Q: The target is a MarR family DNA-binding transcriptional regulator from Chitinophaga.

Target sequence: MKSPEEIVHIKALGEAVSVVRDSMRHFVQRRLREQNIDLTFEMLQVISTLMERGEINQQEIANLLNKDKTSITYLLDNLSKRGLVVRVEDPTDRRNKIIHMTAAGRGVTDLLIPIIQELHTKVSKGLSADYIRNVTRSLLVIKSNLEEE

Starting minibinder: SEEKKKRVQREGFRLAEKLYEEFKSQNPSLETRQRVARALMKVSKSLAKIPFSDVGSFVEEMRKVL

Co-folded model of the target and the binder:
Amino acid sequence: MKSPEEIVHIKALGEAVSVVRDSMRHFVQRRLREQNIDLTFEMLQVISTLMERGEINQQEIANLLNKDKTSITYLLDNLSKRGLVVRVEDPTDRRNKIIHMTAAGRGVTDLLIPIIQELHTKVSKGLSADYIRNVTRSLLVIKSNLEEE
Amino acid sequence: SEEKKKRVQREGFRLAEKLYEEFKSQNPSLETRQRVARALMKVSKSLAKIPFSDVGSFVEEMRKVL
Repeated sequence: MKSPEEIVHIKALGEAVSVVRDSMRHFVQRRLREQNIDLTFEMLQVISTLMERGEINQQEIANLLNKDKTSITYLLDNLSKRGLVVRVEDPTDRRNKIIHMTAAGRGVTDLLIPIIQELHTKVSKGLSADYIRNVTRSLLVIKSNLEEE
Repeated sequence: SEEKKKRVQREGFRLAEKLYEEFKSQNPSLETRQRVARALMKVSKSLAKIPFSDVGSFVEEMRKVL
């Protein structure tokens, strides 16, 4: 892991991950603008998390998205101003606010279908399903290694 | 009080969700769902800025879309 050649490959990996993430964000945000959808890529990440996981609290969203609480609070405030989410008190613990998606928030996912389909087609072009799965597994190992104390 | 307003708003969104689910249960086309979603975004954005005094007013605005 310390050879000069290995260091070059590790640096190249980090740069590639950063560029791919930025490219995906730009792609999605351009399509959102073209379709006159007033949302950012980060707001869609929150919506997607809520669709997949159901009613969860703000801390759980922050953990799943690997973002700090301040960033998630800002995103939730913006989604709330748009009427896409509401904060609901847990009847068993009034201090524990659960994030609930509104009908409008659920409807947003239907607007995203063609955008996400195009994104997936472009991302996977020239790559087999097995290769994509192996790359994903490797990236999750790296994430886990970085989260270890 | 602010607590009563939040409860009314929560109940309004819950009932509007039921109307939305009835709409979805009719198996509308993707194009119809997308048209409704755009209208829902506009209405919900406007209603999110207005203090709700009763659940019925919010639900009636959502009915206009669905």

All structures and binding outcomes here are computed predictions, with no experiment behind them.

The first trial is K49N, in the binder's second helix, where Lys49 has no steady contact with the target. Would it help or hurt the predicted interaction?

A: Help. Asn49 hydrogen-bonds to the backbone of target Lys81, and binder Ser44 gains a bond to the backbone of target Gly83. A short, neutral amide probably meets exposed backbone more readily than a long, flexible lysine. K49N is carried forward.

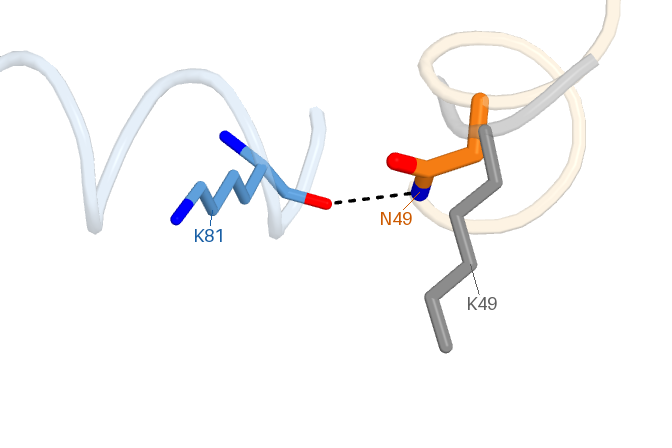
K49N beside target Lys81, with the old side chain gray, the new one orange and target residues blue. The close-ups each come from a single predicted structure, whose polar contacts are dashed; the description keeps to bonds found in a majority of the models.

Q: Binder Leu30 rests on target Ile113, Arg38 on Leu111 and the Gln35 backbone, and Met41 on Val108. How does a variant with L30R, R38S and M41W stack up against the best design so far?

A: Far behind it in predicted binding, with no reliable placement on the target. Lost packing or the bulk of tryptophan could be responsible, but the three changes cannot be separated.

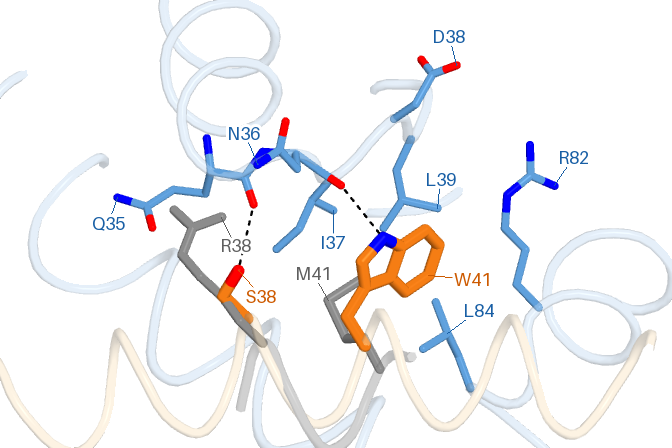
M41W and R38S near target Gln35, Ile37, Leu39 and Leu84.

Q: Ala16, in the binder's first helix, only grazes target Ala103. Is it true that A16Q would leave binding unaffected?

A: Yes, predicted binding is essentially unaffected. Gln16 hydrogen-bonds to the backbone of target Ala103 and Ala104, but that may only repay the cost of taking an amide out of water. Ala16 stays.

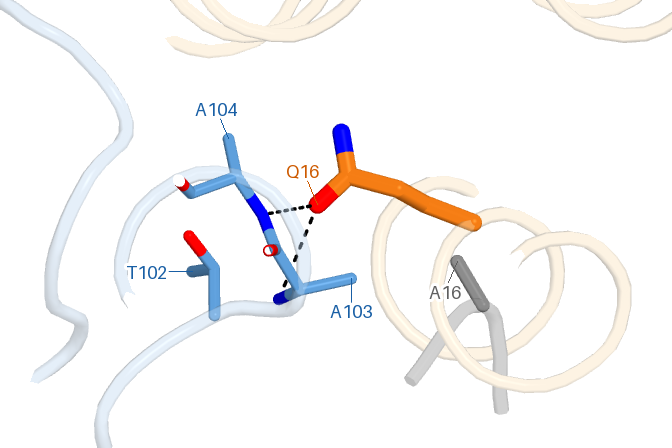
A16Q beside target Thr102, Ala103 and Ala104.

Q: Binder Tyr20 contacts target Ala103, Met41 contacts Val108, and Asn49 bonds to Lys81. Up, down or flat: how do Y20D, M41L and N49D together affect predicted binding?

A: Down, by a lot. Asp20 keeps Ala103 and forms a salt bridge with target Arg106, but Leu41 meets target Leu84 in place of Val108, and Asp49 loses the backbone bond. Either loss might outweigh the new charge pair.

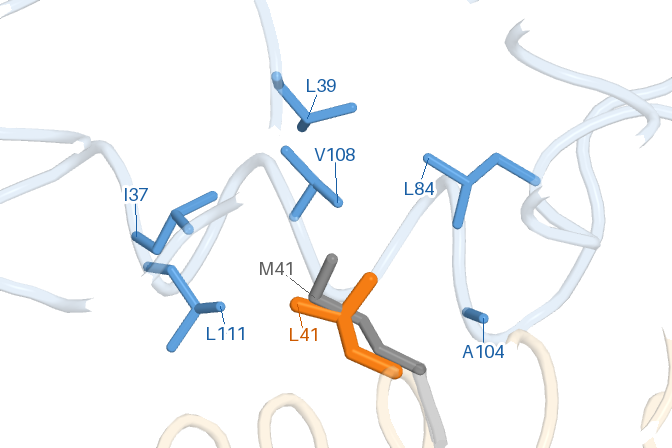
M41L among target Leu39, Leu84, Val108 and Leu111.

Q: Binder Arg10 has no steady partner, Arg33 forms a salt bridge with target Asp110, and Ala37 sits against target Gly107 and Leu111. Do R10Q, R33Q and A37E make the binder less effective?

A: Yes, it is predicted to bind less well. Gln33 offers Asp110 only a hydrogen bond, Glu37 brings a negative charge close to it, and binder Gln34 loses hold of it. Together, the changes probably suit this acidic spot poorly.

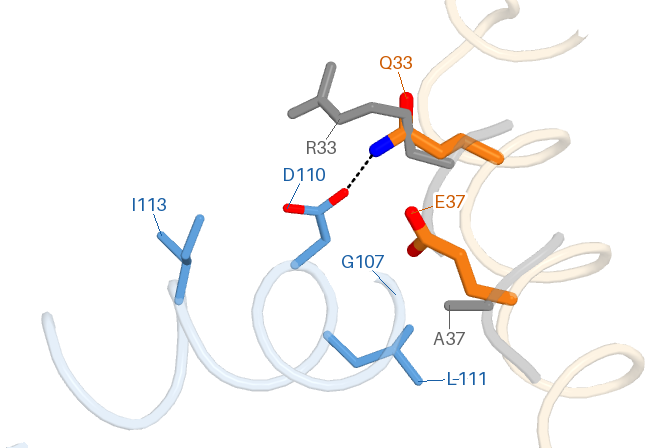
A37E and R33Q near target Gly107, Asp110, Leu111 and Ile113.

Q: Binder Ser44 lies against target Gly83 and bonds to its backbone. Would S44G help or hurt?

A: Hurt, according to the prediction. Gly44 only brushes target Arg82 and Gly83. The lost hydrogen bond probably matters, and glycine may also loosen the helix.

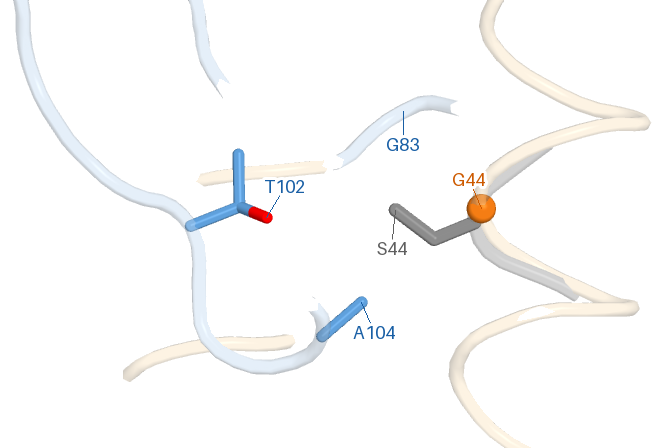
S44G beside target Gly83, Thr102 and Ala104.

Q: Binder Tyr20 leans on target Ala103. How does Y20L compare with the best design so far?

A: Behind it on modelled binding. Leu20 still touches Ala103, so the contacts do not explain the drop.

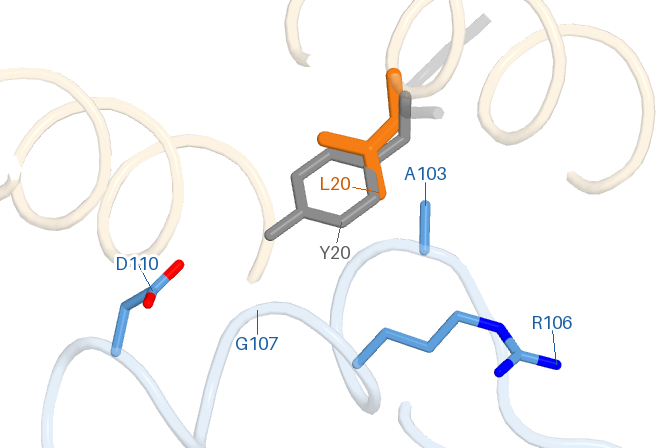
Y20L near target Ala103, Arg106, Gly107 and Asp110.

Q: Binder Ala37 sits against target Gly107 and Leu111. Is it true that A37Y would leave binding unaffected?

A: No, predicted binding drops sharply, and no convincing complex emerges. Alanine facing glycine lets two helices approach closely, and a tyrosine ring probably wedges them apart.

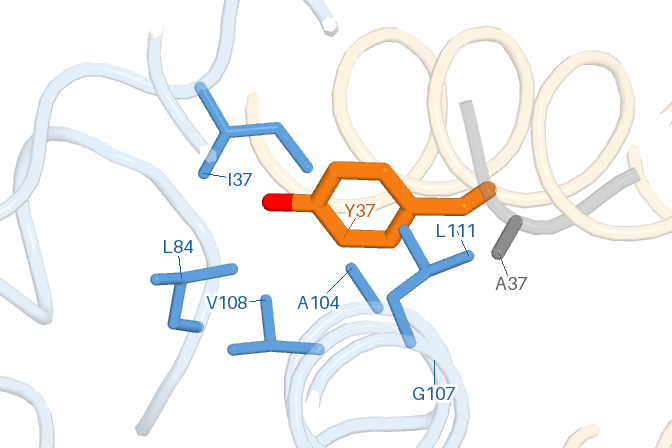
A37Y among target Ala104, Gly107, Val108 and Leu111.

Q: Binder Phe13 covers target Val86 and Thr102. Is predicted binding up, down or flat with F13L?

A: Down. Leu13 scarcely reaches either residue, and binder Ser44 loses its backbone bond. New salt bridges elsewhere do not compensate, which suggests that this patch needs the ring's reach and broad face.

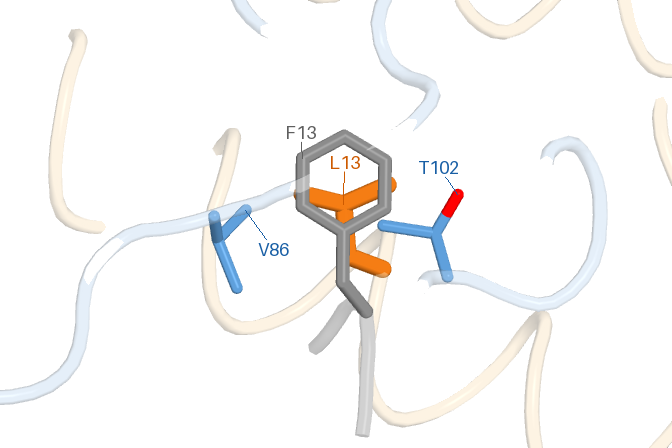
F13L beside target Val86 and Thr102.

Q: Binder Ala48 lightly touches target Ser80, Lys81 and Gly83. Does A48Q render the binder less effective?

A: Yes, less effective in the prediction. Gln48 bonds to the Ser80 backbone and rests on Gly83, so the contacts offer no clear reason. An added hydrogen bond need not be a net gain.

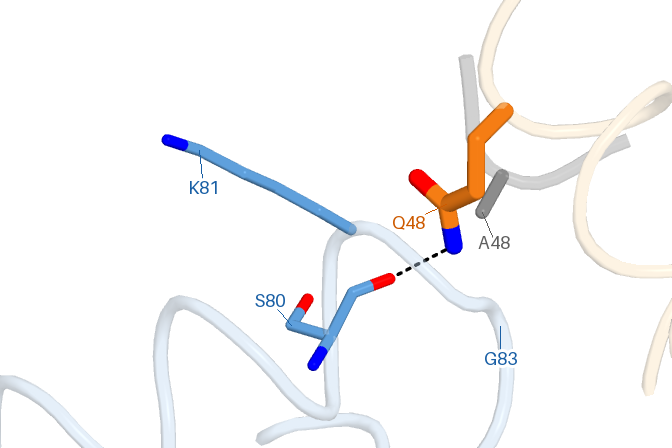
A48Q beside target Ser80, Lys81 and Gly83.

Q: Binder Glu17 pairs with target Arg106, Arg33 pairs with Asp110, and Gln34 touches Leu111 and bonds to the Asp110 backbone. Would E17W, R33N and Q34Y help or hurt?

A: Hurt badly in the prediction, which leaves the binder's position uncertain. Giving up both salt bridges while adding bulky rings is a plausible cause, though no single change can be blamed.

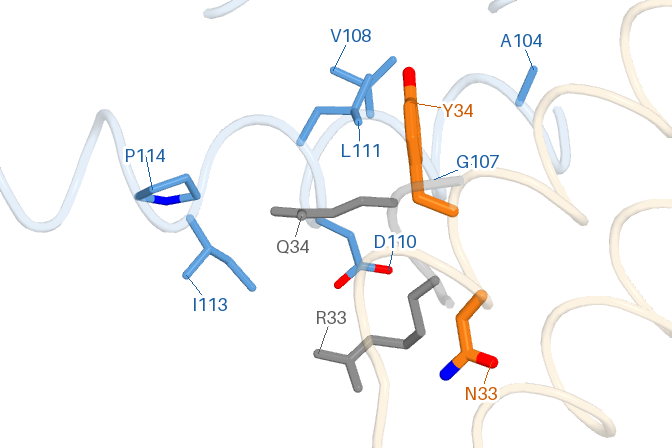
Q34Y and R33N laid onto the earlier design's pose, near target Asp110, Leu111 and Pro114.

Q: Binder Phe13 covers target Val86 and Thr102, Ala37 faces Gly107 and Leu111, and Lys45 lies along Arg82. How do F13I, A37R and K45Y together stack up against the best design so far?

A: Far behind in predicted binding, without a dependable bound arrangement. Arginine may crowd position 37, and isoleucine lacks the ring at 13, but neither effect is isolated.

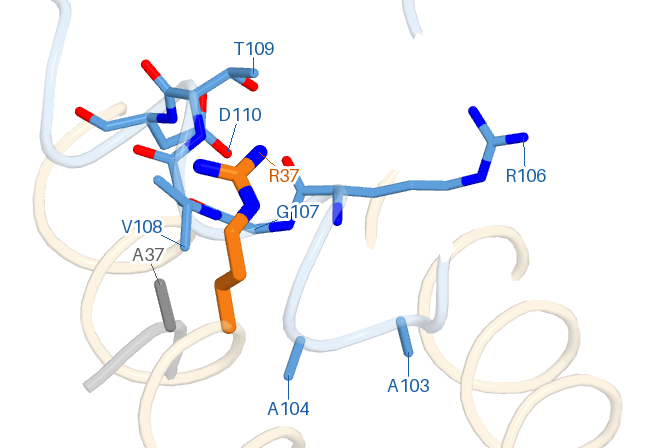
A37R laid onto the earlier design's pose, near target Ala104, Gly107 and Asp110.

Q: Binder Glu17 pairs with target Arg106, while binder Lys24 and Pro51 have no steady target contact. Is it true that E17D, K24L and P51E would leave binding unaffected?

A: No, predicted binding rises. Asp17 keeps the salt bridge and hydrogen-bonds to target His100 and the Ala103 backbone, while binder Glu21 also pairs with Arg106. The shorter acid may fit this polar spot better, although Leu24 and Glu51, still without steady contacts, could contribute indirectly. All three are carried forward.

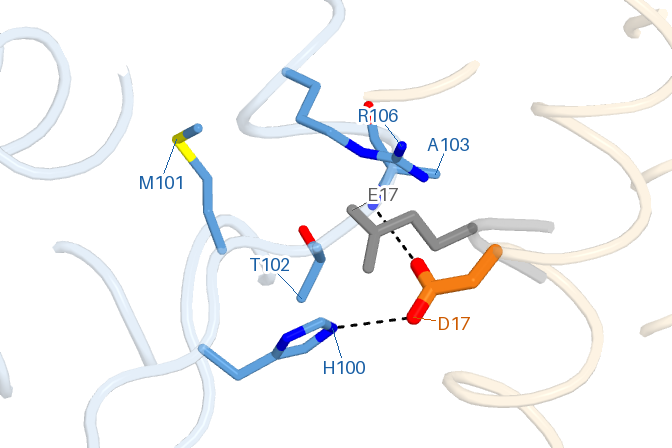
E17D beside target His100, Ala103 and Arg106.

Q: Binder Ala16 grazes target Ala103, Ala37 faces Gly107 and Leu111, and Lys45 touches Arg82. Up, down or flat with A16W, A37L and K45Y?

A: Predicted binding goes far down. Trp16 finds no steady partner, Leu37 adds target Ala104 and Val108, and Tyr45 adds target Lys81. Meanwhile binder Asp17 loses its His100 bond and Met41 loses Val108, so the added bulk may disturb the wider fit.

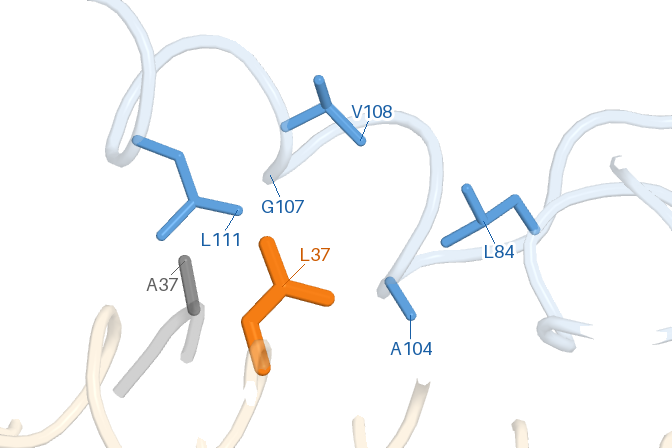
A37L among target Ala104, Gly107, Val108 and Leu111.

Q: Binder Tyr20 now rests on target Ala103 and Arg106. Does Y20E make the binder less effective?

A: No, it is predicted to be about equally effective. Glu20 keeps Ala103 and pairs with Arg106, but binder Glu21 loses that pairing, so one salt bridge apparently replaces another. Tyr20 stays.

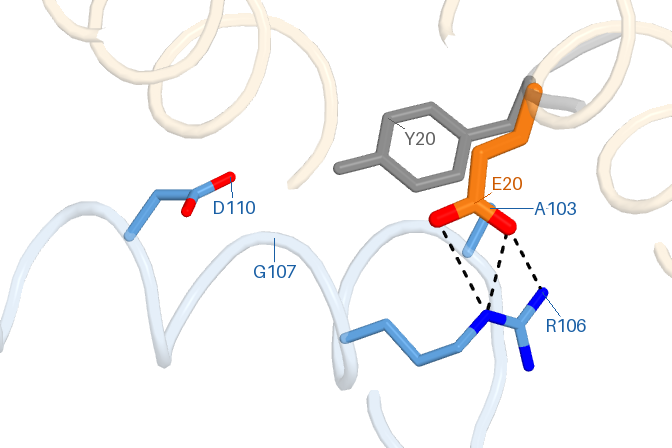
Y20E near target Ala103, Arg106, Gly107 and Asp110.

Q: Binder Leu40 nestles against target Ala103 and Ala104. Would L40Y help or hurt the predicted interaction?

A: Hurt, severely. Tyr40 bonds to the backbone of target Arg82 and Gly83, but the binder shifts, taking its Phe13 off target Val86 and Thr102 and breaking the bond from its Asp17 to target His100. The ring seems too large for the original fit.

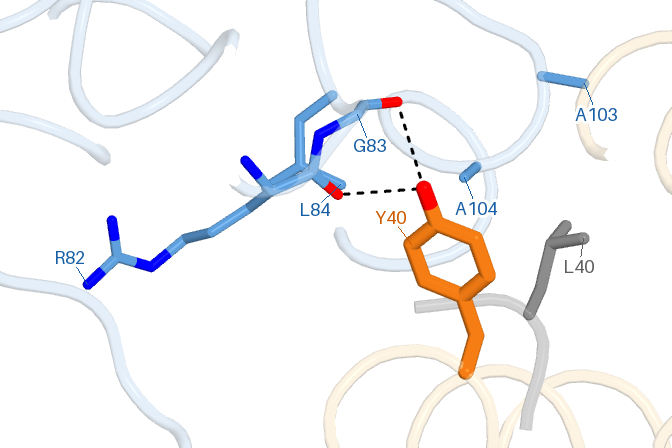
L40Y among target Arg82, Gly83, Leu84, Ala103 and Ala104.

Q: Binder Gln34 and Asn49 bond to the backbone of target Asp110 and Lys81, respectively, and binder Lys45 touches target Arg82. How does a variant with Q34F, K45W and N49Y compare with the best design so far?

A: Far behind on computed binding, with no trustworthy position on the target. Swapping polar side chains for large rings probably sacrifices backbone bonds and adds crowding.

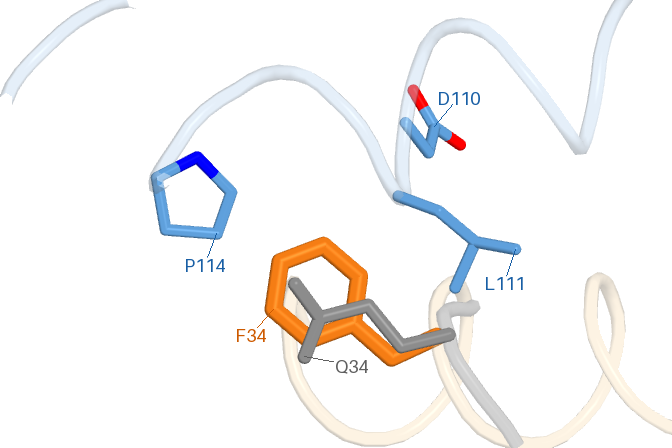
Q34F near target Asp110, Leu111 and Pro114.

Q: Binder Glu21 pairs with target Arg106, Ala37 faces Gly107 and Leu111, and Ser44 bonds to Gly83. Is it true that E21V, A37R and S44D would leave binding unaffected?

A: No, predicted binding falls steeply, and the binder has no clear placement. Removing a salt bridge and putting charges at two close-fitting positions could each contribute.

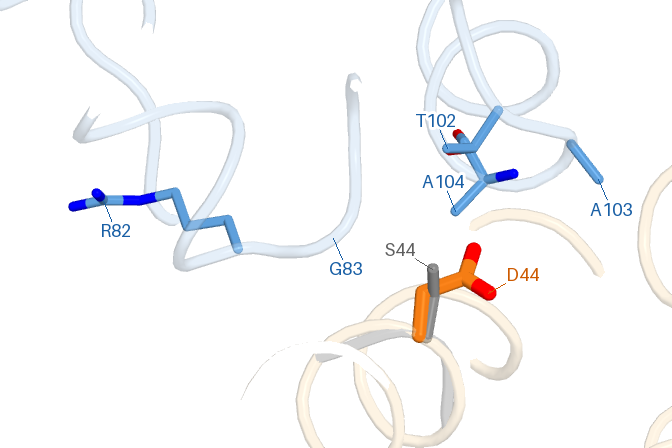
S44D laid onto the earlier design's pose, near target Arg82, Gly83 and Thr102.

Q: Which design is best overall?

A: The one carrying K49N, E17D, K24L and P51E. Its interface is confidently modelled, and its predicted binding is far better than the starting design's.

Final sequence: SEEKKKRVQREGFRLADKLYEEFLSQNPSLETRQRVARALMKVSKSLANIEFSDVGSFVEEMRKVL

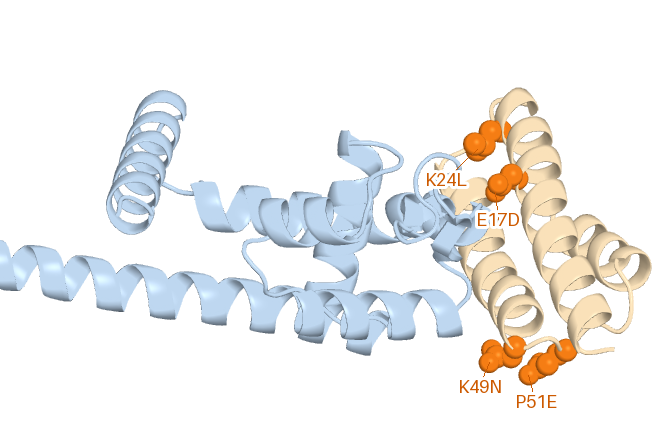
The final complex, with the target pale blue, the binder pale orange and side chains that differ from the start as orange spheres.

Q: What does this target want from a binder?

A: On the binder's first helix, the predictions favor an aromatic ring at 13 over target Val86 and Thr102, and acids at 17 and 21 around target Arg106. Position 20 accepts tyrosine or glutamate better than leucine.

On the second helix, they favor a small Ala37 opposite target Gly107, with nonpolar Leu40 and Met41 against target Ala103, Ala104 and Val108. Binder Arg33 complements target Asp110, while neutral polar side chains at 34, 44 and 49 bond to the target's backbone.

The predictions disfavor bulky rings at 37 and 40, glycine at 44, and combinations that strip salt bridges or put an acid beside target Asp110. New contacts tend not to pay when they displace the existing fit.